Biochemist: The target is a DUF1652 domain-containing protein from Pseudomonas, possibly just one domain of it, and the binder is an antibody Fv.

Target sequence: MFSKSDLQRVLETAFLPSKCECVMGANETFSVKLLHPETGELQLYVTGMPLSDLATSRSIAKLVLSLKEQRDLMGQMELSMKRLA

Starting binder: VH: QVQLQQSGPRLVRPSQTLSLTCAISGDSVTSRSVGWSWIRQSPSRGLEWLGRTSFKDGRKDDYAVSVKSRITVNPDTSRNQFTLQLNSVTPEDTALYYCARMYEFLFPKFTMVLYWGQGTLVTVSS VL: QSALTQPASVSGSPGQSITISCTGTSSDVGEYYYVSWYQQHPDKAPKVLLYEPNGQWSGVSSRFSGSKSGNTASLTISGLQAEDQADYHCSSRTSNSLAVFGGGTKLTVL

Folding the sequences together gives this model.
Amino acid sequence: MFSKSDLQRVLETAFLPSKCECVMGANETFSVKLLHPETGELQLYVTGMPLSDLATSRSIAKLVLSLKEQRDLMGQMELSMKRLA
Amino acid sequence: QVQLQQSGPRLVRPSQTLSLTCAISGDSVTSRSVGWSWIRQSPSRGLEWLGRTSFKDGRKDDYAVSVKSRITVNPDTSRNQFTLQLNSVTPEDTALYYCARMYEFLFPKFTMVLYWGQGTLVTVSS
Amino acid sequence: QSALTQPASVSGSPGQSITISCTGTSSDVGEYYYVSWYQQHPDKAPKVLLYEPNGQWSGVSSRFSGSKSGNTASLTISGLQAEDQADYHCSSRTSNSLAVFGGGTKLTVL
Repeated sequence: MFSKSDLQRVLETAFLPSKCECVMGANETFSVKLLHPETGELQLYVTGMPLSDLATSRSIAKLVLSLKEQRDLMGQMELSMKRLA
Repeated sequence: QVQLQQSGPRLVRPSQTLSLTCAISGDSVTSRSVGWSWIRQSPSRGLEWLGRTSFKDGRKDDYAVSVKSRITVNPDTSRNQFTLQLNSVTPEDTALYYCARMYEFLFPKFTMVLYWGQGTLVTVSS
Repeated sequence: QSALTQPASVSGSPGQSITISCTGTSSDVGEYYYVSWYQQHPDKAPKVLLYEPNGQWSGVSSRFSGSKSGNTASLTISGLQAEDQADYHCSSRTSNSLAVFGGGTKLTVL
């Protein structure tokens, strides 16, 4: 079982170049906010994720890959939406 | 850029199968980014999502509970299209049918349709 | 699956602001599932106006804004224009359905 400070450090470095702000919640949950490193624009914000997703190195790696995919998909969607406006 | 073009019959008899096709240009039906959906619209029920096929985590199909026993949505990779089959139709299936390219998010839990086909008004009548 | 509840119609005069509500029926809107709003003019497919990812509202026009409280999402259209006369639909993902839609609201610009 990783400490909460170790988990925060891992998550905050996992999403570079995006700036990651993560918060470990009191109810065995956590949140991740990913920001553009230069403009500060929000790229992804997810709350209420169970800390059990961070129980192993394997589950952490799977979560990180999933969140990166969701960040990229959100950006693609927003660009397409603005083009159609 | 992305365009969806529908085709299929506009009149179907009760108890028969409704079949519609959606041709995709500007993207691949095997795109792992989206779900390929059918949505219908009627005055009494408004917009209804029916089902979709997706290649996001391998081939995966999901259907609305109301039609799950009668519906199939299939991709056709060779023609870059996907189809709707709705079995055992009744007059209550009369509606304007749309195909749609649907964005699906798990984190956050969110779906959104950005691209719609032109719509096909299907009448189920004897 | 249940449709989201919207008022059947709303009306406003040019330049005014109007608000359209969208209320979920249980585990829909109130389970932190995000809402999107669509505009539909006659004989055309719906067109997305805005959505609520990650607790923020984002859309294609500053005149359109959204909010959510409890099980109710709201679309506000400021500076009402004749072109805004259309049907408006809300949509959400649920635990059992990838998409559910509200019954739609007809906006009349007087």

Where do they meet?

Structural biologist: At a largely hydrophobic site, formed by helical target residues between L63 and L84 and a strand around Y45. The heavy chain (HC) contributes CDR-H3, and the light chain (LC) adds CDR-L2 and nearby framework. Numbering is sequential along each chain. All structures and effects here are computed predictions, with no lab measurement behind them.

Biochemist: The first step changes HC P to L at position 108 and LC Q to R at position 56. What happens?

Structural biologist: The pair is predicted to be harmless but no better, so the starting design remains the parent sequence, on which each step builds. HC 108 moves from target M74 to L44 and V46. The LC loses its packing against target L42 and Y45, so gains and losses may cancel.

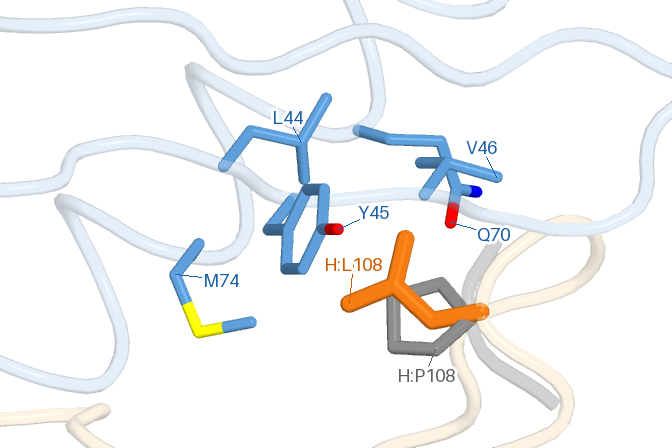
HC P to L at position 108 near target L44, V46 and M74, with the old side chain gray, the new one orange and target residues blue. The close-ups each come from a single predicted structure, whose polar contacts are dashed; the description keeps to bonds found in a majority of the models.

Biochemist: What about HC F to I at position 105, with L to S at position 106?

Structural biologist: That is expected to hurt. The smaller isoleucine keeps target L73 and M74 but loses Q70 and M77. HC 106 retains its backbone hydrogen bond to target Q70, so I suspect the missing ring, though neither mutation is isolated.

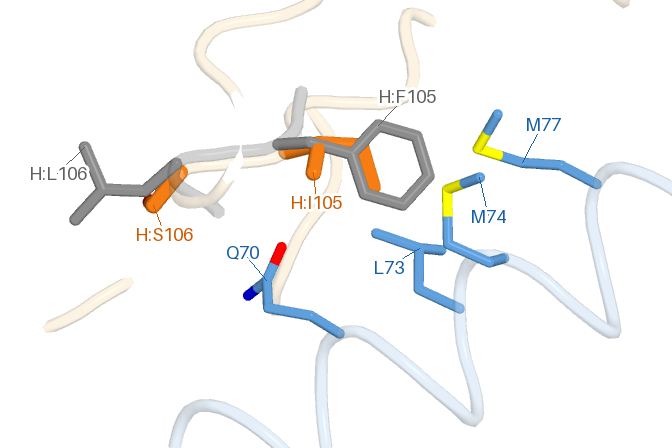
HC F to I at position 105 and L to S at position 106, with target Q70, L73, M74 and M77.

Biochemist: And LC Y to D at position 33?

Structural biologist: It is predicted to be neutral and is not kept. Neither side chain at this CDR-L1 position touches the target consistently.

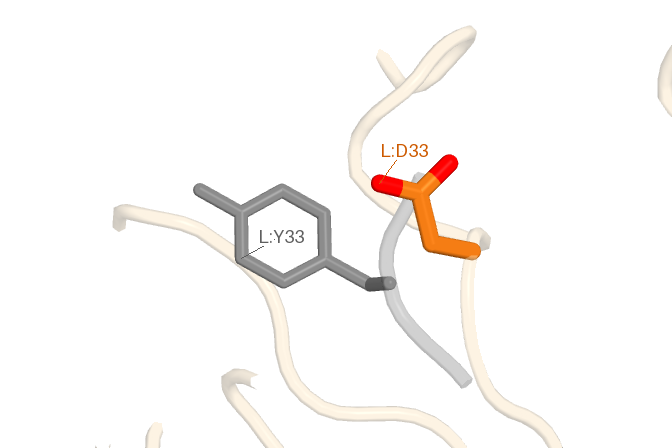
LC Y to D at position 33, with the old binder overlaid on the new pose and no target residue close enough to draw.

Biochemist: HC Y to F at position 103?

Structural biologist: Predicted binding is about the same, so tyrosine stays. Both rings rest against target L73 and M77, suggesting that the hydroxyl adds little.

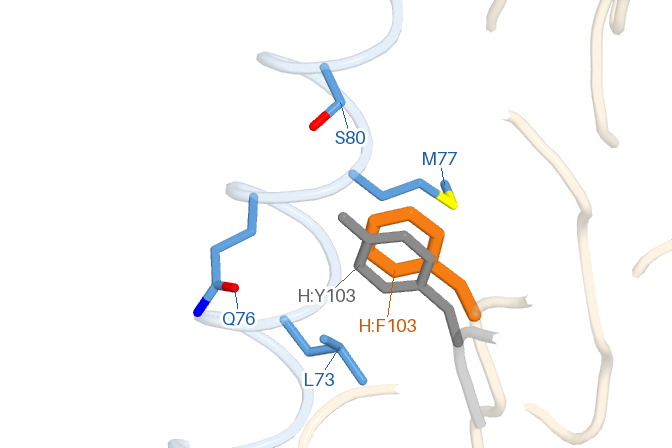
HC Y to F at position 103, beside target L73 and M77.

Biochemist: How does HC F to Y at position 105 fare?

Structural biologist: It is predicted to destabilize the complex greatly. The ring still meets target Q70, L73, M74 and M77, but HC F107 loses target L67, and LC N54 loses target Y45. The added hydroxyl may be hard to bury here, disturbing the fit elsewhere.

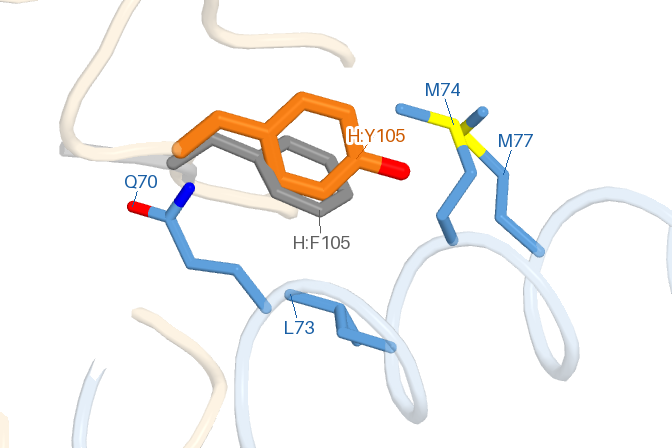
HC F to Y at position 105, among target Q70, L73, M74 and M77.

Biochemist: And HC L to F at position 106?

Structural biologist: It is expected to make no real difference, and the parent sequence stands. Either residue hydrogen-bonds to target Q70 through its backbone, which may explain the tolerance.

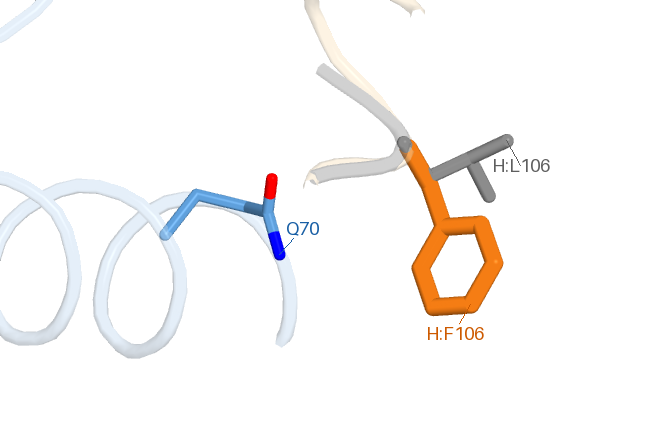
HC L to F at position 106, beside target Q70.

Biochemist: Next come LC Y to I at position 51 and N to W at position 54.

Structural biologist: This variant is predicted to bind more weakly. Framework residue LC Y51 lies against target M77, E78 and M81 and hydrogen-bonds to E78, whereas isoleucine keeps only M77. The new tryptophan spreads over target L42 through Y45 and M74, and LC W57 gains target M77 and E78, apparently without compensating.

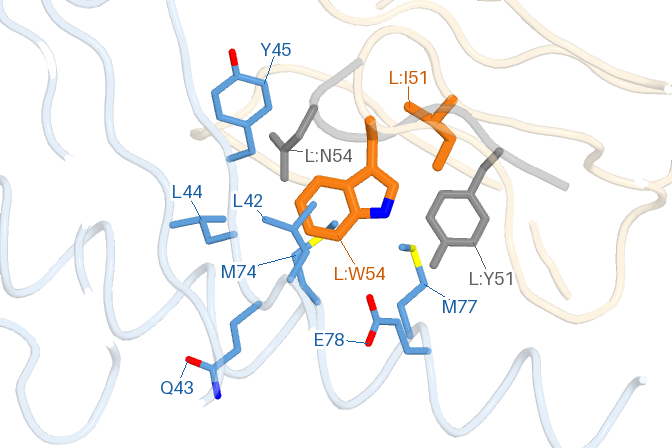
LC Y to I at position 51 and N to W at position 54, with target L42 through Y45, M74, M77 and E78.

Biochemist: What of HC S to I at position 33, with LC Y to R at position 51?

Structural biologist: They are predicted to be harmful together. Isoleucine settles against target Q76, and some contacts form elsewhere, but arginine trades all of the tyrosine's partners for target M74. Both steps that remove LC Y51 suffer, hinting that it matters, although each includes another mutation.

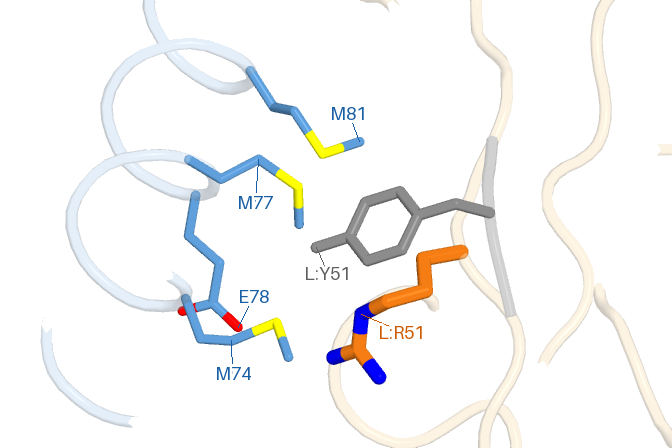
LC Y to R at position 51, with target M74, M77, E78 and M81.

Biochemist: HC M to Y at position 112, plus L to I at position 114?

Structural biologist: The combination is expected to hurt. HC 112 loses target M81, while HC 114 gives up target S80 and L84 for M77. HC Y115 gains a hydrogen bond to target S80, but thinner packing along this end of the helix may outweigh it.

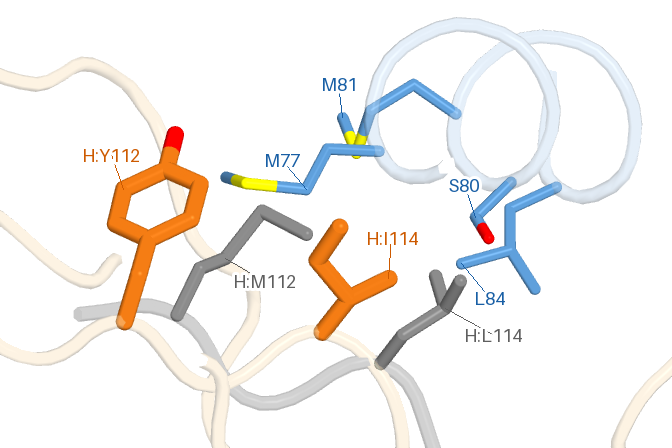
HC M to Y at position 112 and L to I at position 114, with target M77, S80, M81 and L84.

Biochemist: And HC F to H at position 105?

Structural biologist: That is predicted to be very harmful. No reliable bound arrangement emerges, so there are no new contacts to interpret. Histidine may be too polar for the patch around target L73, M74 and M77.

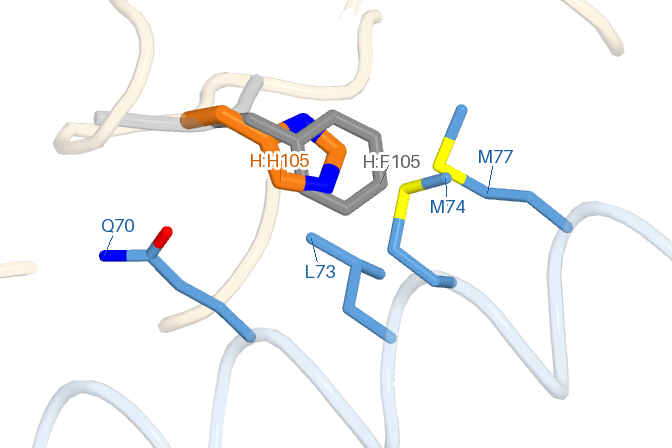
HC F to H at position 105, with target Q70, L73, M74 and M77.

Biochemist: What about HC F to L at position 107, with P to L at position 108?

Structural biologist: The pair is predicted to stabilize the complex, and both enter the parent sequence. HC L107 keeps target S66 and L67, trades V46 for Q70, and takes over the backbone hydrogen bond to Q70 from HC L106. HC L108 leaves target M74 for L44 and V46, while LC N54 loses target Y45. The leucines may bridge helix and strand more comfortably, but neither earns the credit alone.

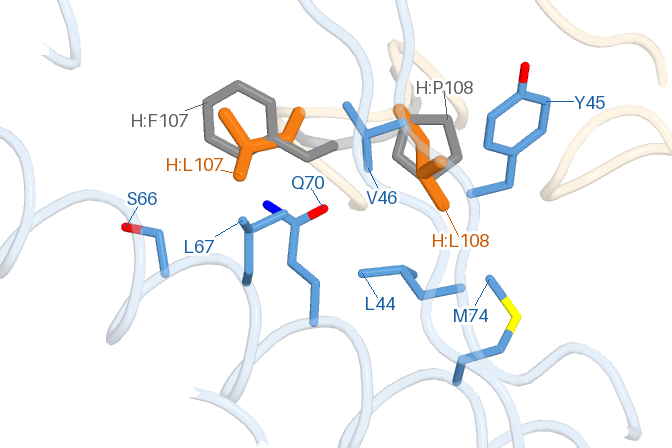
HC F to L at position 107 and P to L at position 108, with target L44, V46, S66, L67 and Q70.

Biochemist: On that background, what does LC Q to R at position 56 do?

Structural biologist: It is predicted to be harmless, with no gain to carry forward. Glutamine now has no lasting contact, and arginine only grazes target L42.

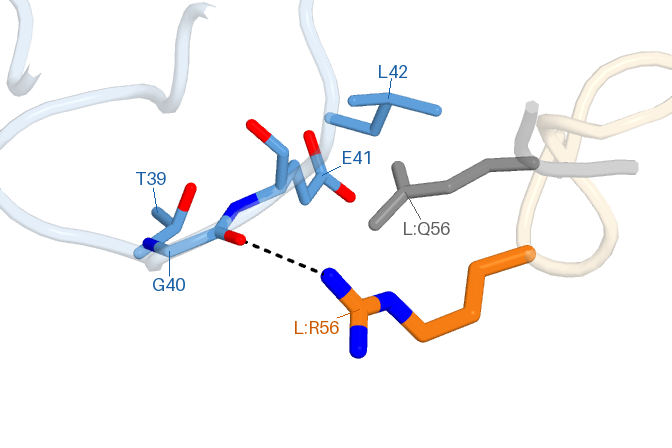
LC Q to R at position 56 near target T39 through L42, with the old binder overlaid on the new pose.

Biochemist: And HC F to Y at position 105, with LC N to Y at position 54?

Structural biologist: This design is predicted to bind far more weakly. HC 105 loses target Q70 and M77, HC L107 loses its hydrogen bond, and LC Y54 merely brushes target Y45. Given its earlier effect alone, the HC mutation is the likelier cause.

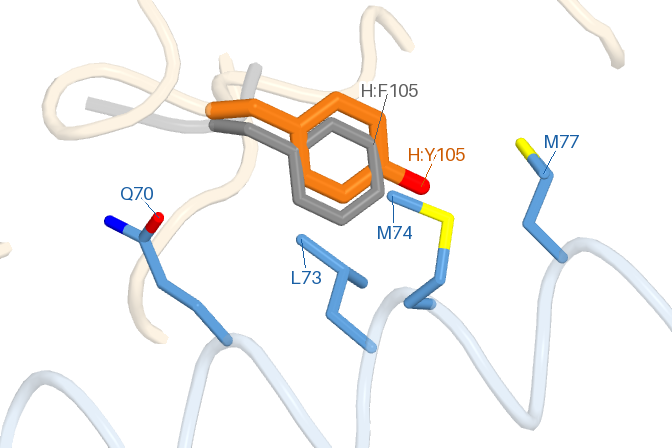
HC F to Y at position 105, beside target Q70, L73, M74 and M77.

Biochemist: HC L to F at position 114, with LC Y to L at position 32?

Structural biologist: They are predicted to destabilize the complex. Phenylalanine keeps target S80, M81 and L84, and HC Y103 gains a hydrogen bond to target S80, but HC Y115 loses target L84. LC 32 has no consistent contact either way. Crowding is possible, though the contacts do not settle the cause.

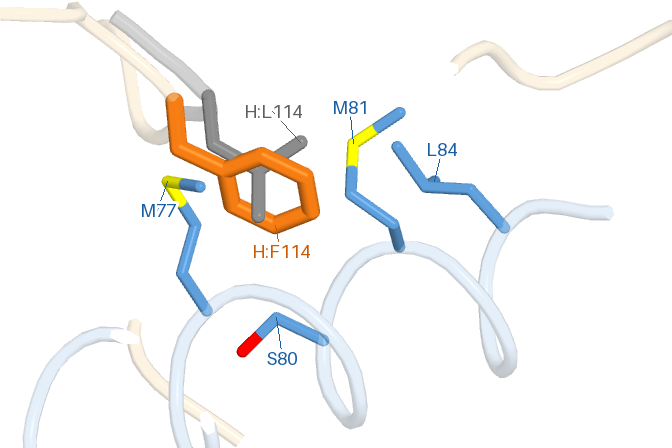
HC L to F at position 114, with target M77, S80, M81 and L84.

Biochemist: How about HC L to P at position 106?

Structural biologist: It is expected to help, and it joins the parent sequence. Leucine only skims target Q70, whereas proline sits against it, and HC L107 now reaches target L63. Proline restricts the backbone, so it may hold the loop in a shape that suits the helix.

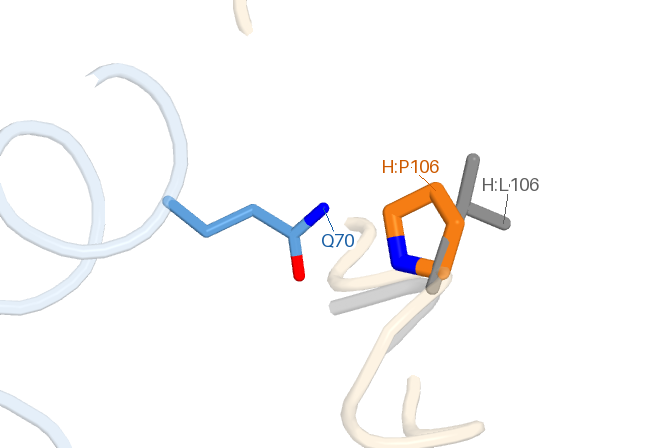
HC L to P at position 106, beside target Q70.

Biochemist: Then HC F to R at position 105, with Y to L at position 115?

Structural biologist: That is expected to hurt badly. The original rings cover the patch around target M74 and touch L84, respectively, but the variant cannot be placed with confidence. A charge in that hydrophobic patch is a plausible cause, though the other mutation may contribute.

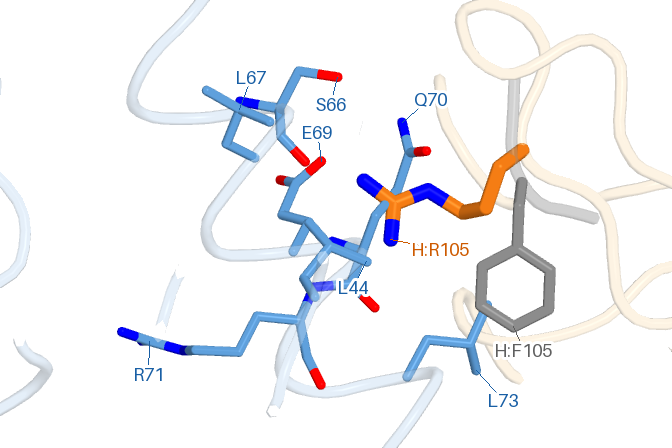
HC F to R at position 105 near target L67, Q70 and L73, with the variant overlaid on the earlier design's pose.

Biochemist: And HC L to F at position 107, with LC N to S at position 54?

Structural biologist: The pair is predicted to be harmful. Phenylalanine keeps the leucine's contacts and adds target M49. In the current parent sequence, however, LC N54 touches target L42 and L44 and hydrogen-bonds to the Y45 backbone. The shorter serine loses all of that, which may explain the decline, although the bulkier ring could also be responsible.

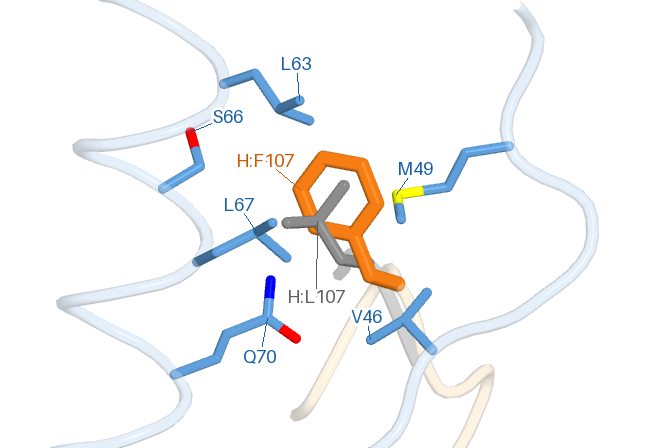
HC L to F at position 107, with target V46, M49, L63, S66, L67 and Q70.

Biochemist: Which design comes out best overall?

Structural biologist: The one carrying HC P106, L107 and L108, which is predicted to bind far more tightly than the start.

Its sequence is: VH: QVQLQQSGPRLVRPSQTLSLTCAISGDSVTSRSVGWSWIRQSPSRGLEWLGRTSFKDGRKDDYAVSVKSRITVNPDTSRNQFTLQLNSVTPEDTALYYCARMYEFPLLKFTMVLYWGQGTLVTVSS VL: QSALTQPASVSGSPGQSITISCTGTSSDVGEYYYVSWYQQHPDKAPKVLLYEPNGQWSGVSSRFSGSKSGNTASLTISGLQAEDQADYHCSSRTSNSLAVFGGGTKLTVL

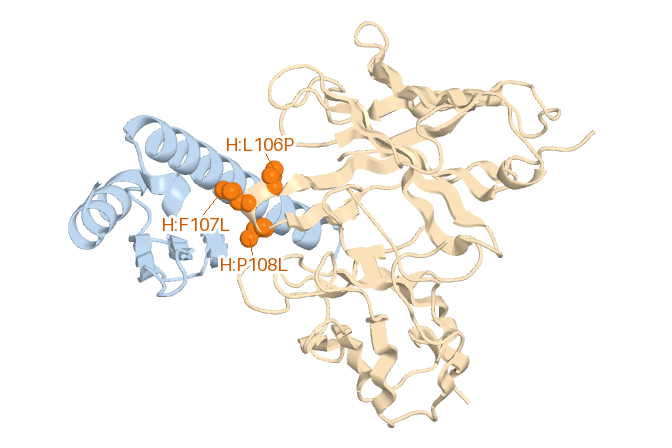
The whole final complex, with the target pale blue, the binder pale orange and side chains that differ from the start as orange spheres.

Biochemist: So what does this target want from a binder?

Structural biologist: The predictions favor a hydrophobic CDR-H3 centered on HC F105, against target Q70, L73, M74 and M77. Beside it, they favor proline at HC 106 and leucines at 107 and 108, spanning helix and strand with a backbone hydrogen bond to target Q70. HC 103 accepts tyrosine or phenylalanine.

On the weaker evidence of paired mutations, they favor keeping HC M112, L114 and Y115 and LC Y51 along target M77 to L84, and LC N54 by the strand. Above all, they argue against polarity or charge at HC 105, even one added hydroxyl, and against assuming that a bigger side chain with more contacts makes a better fit.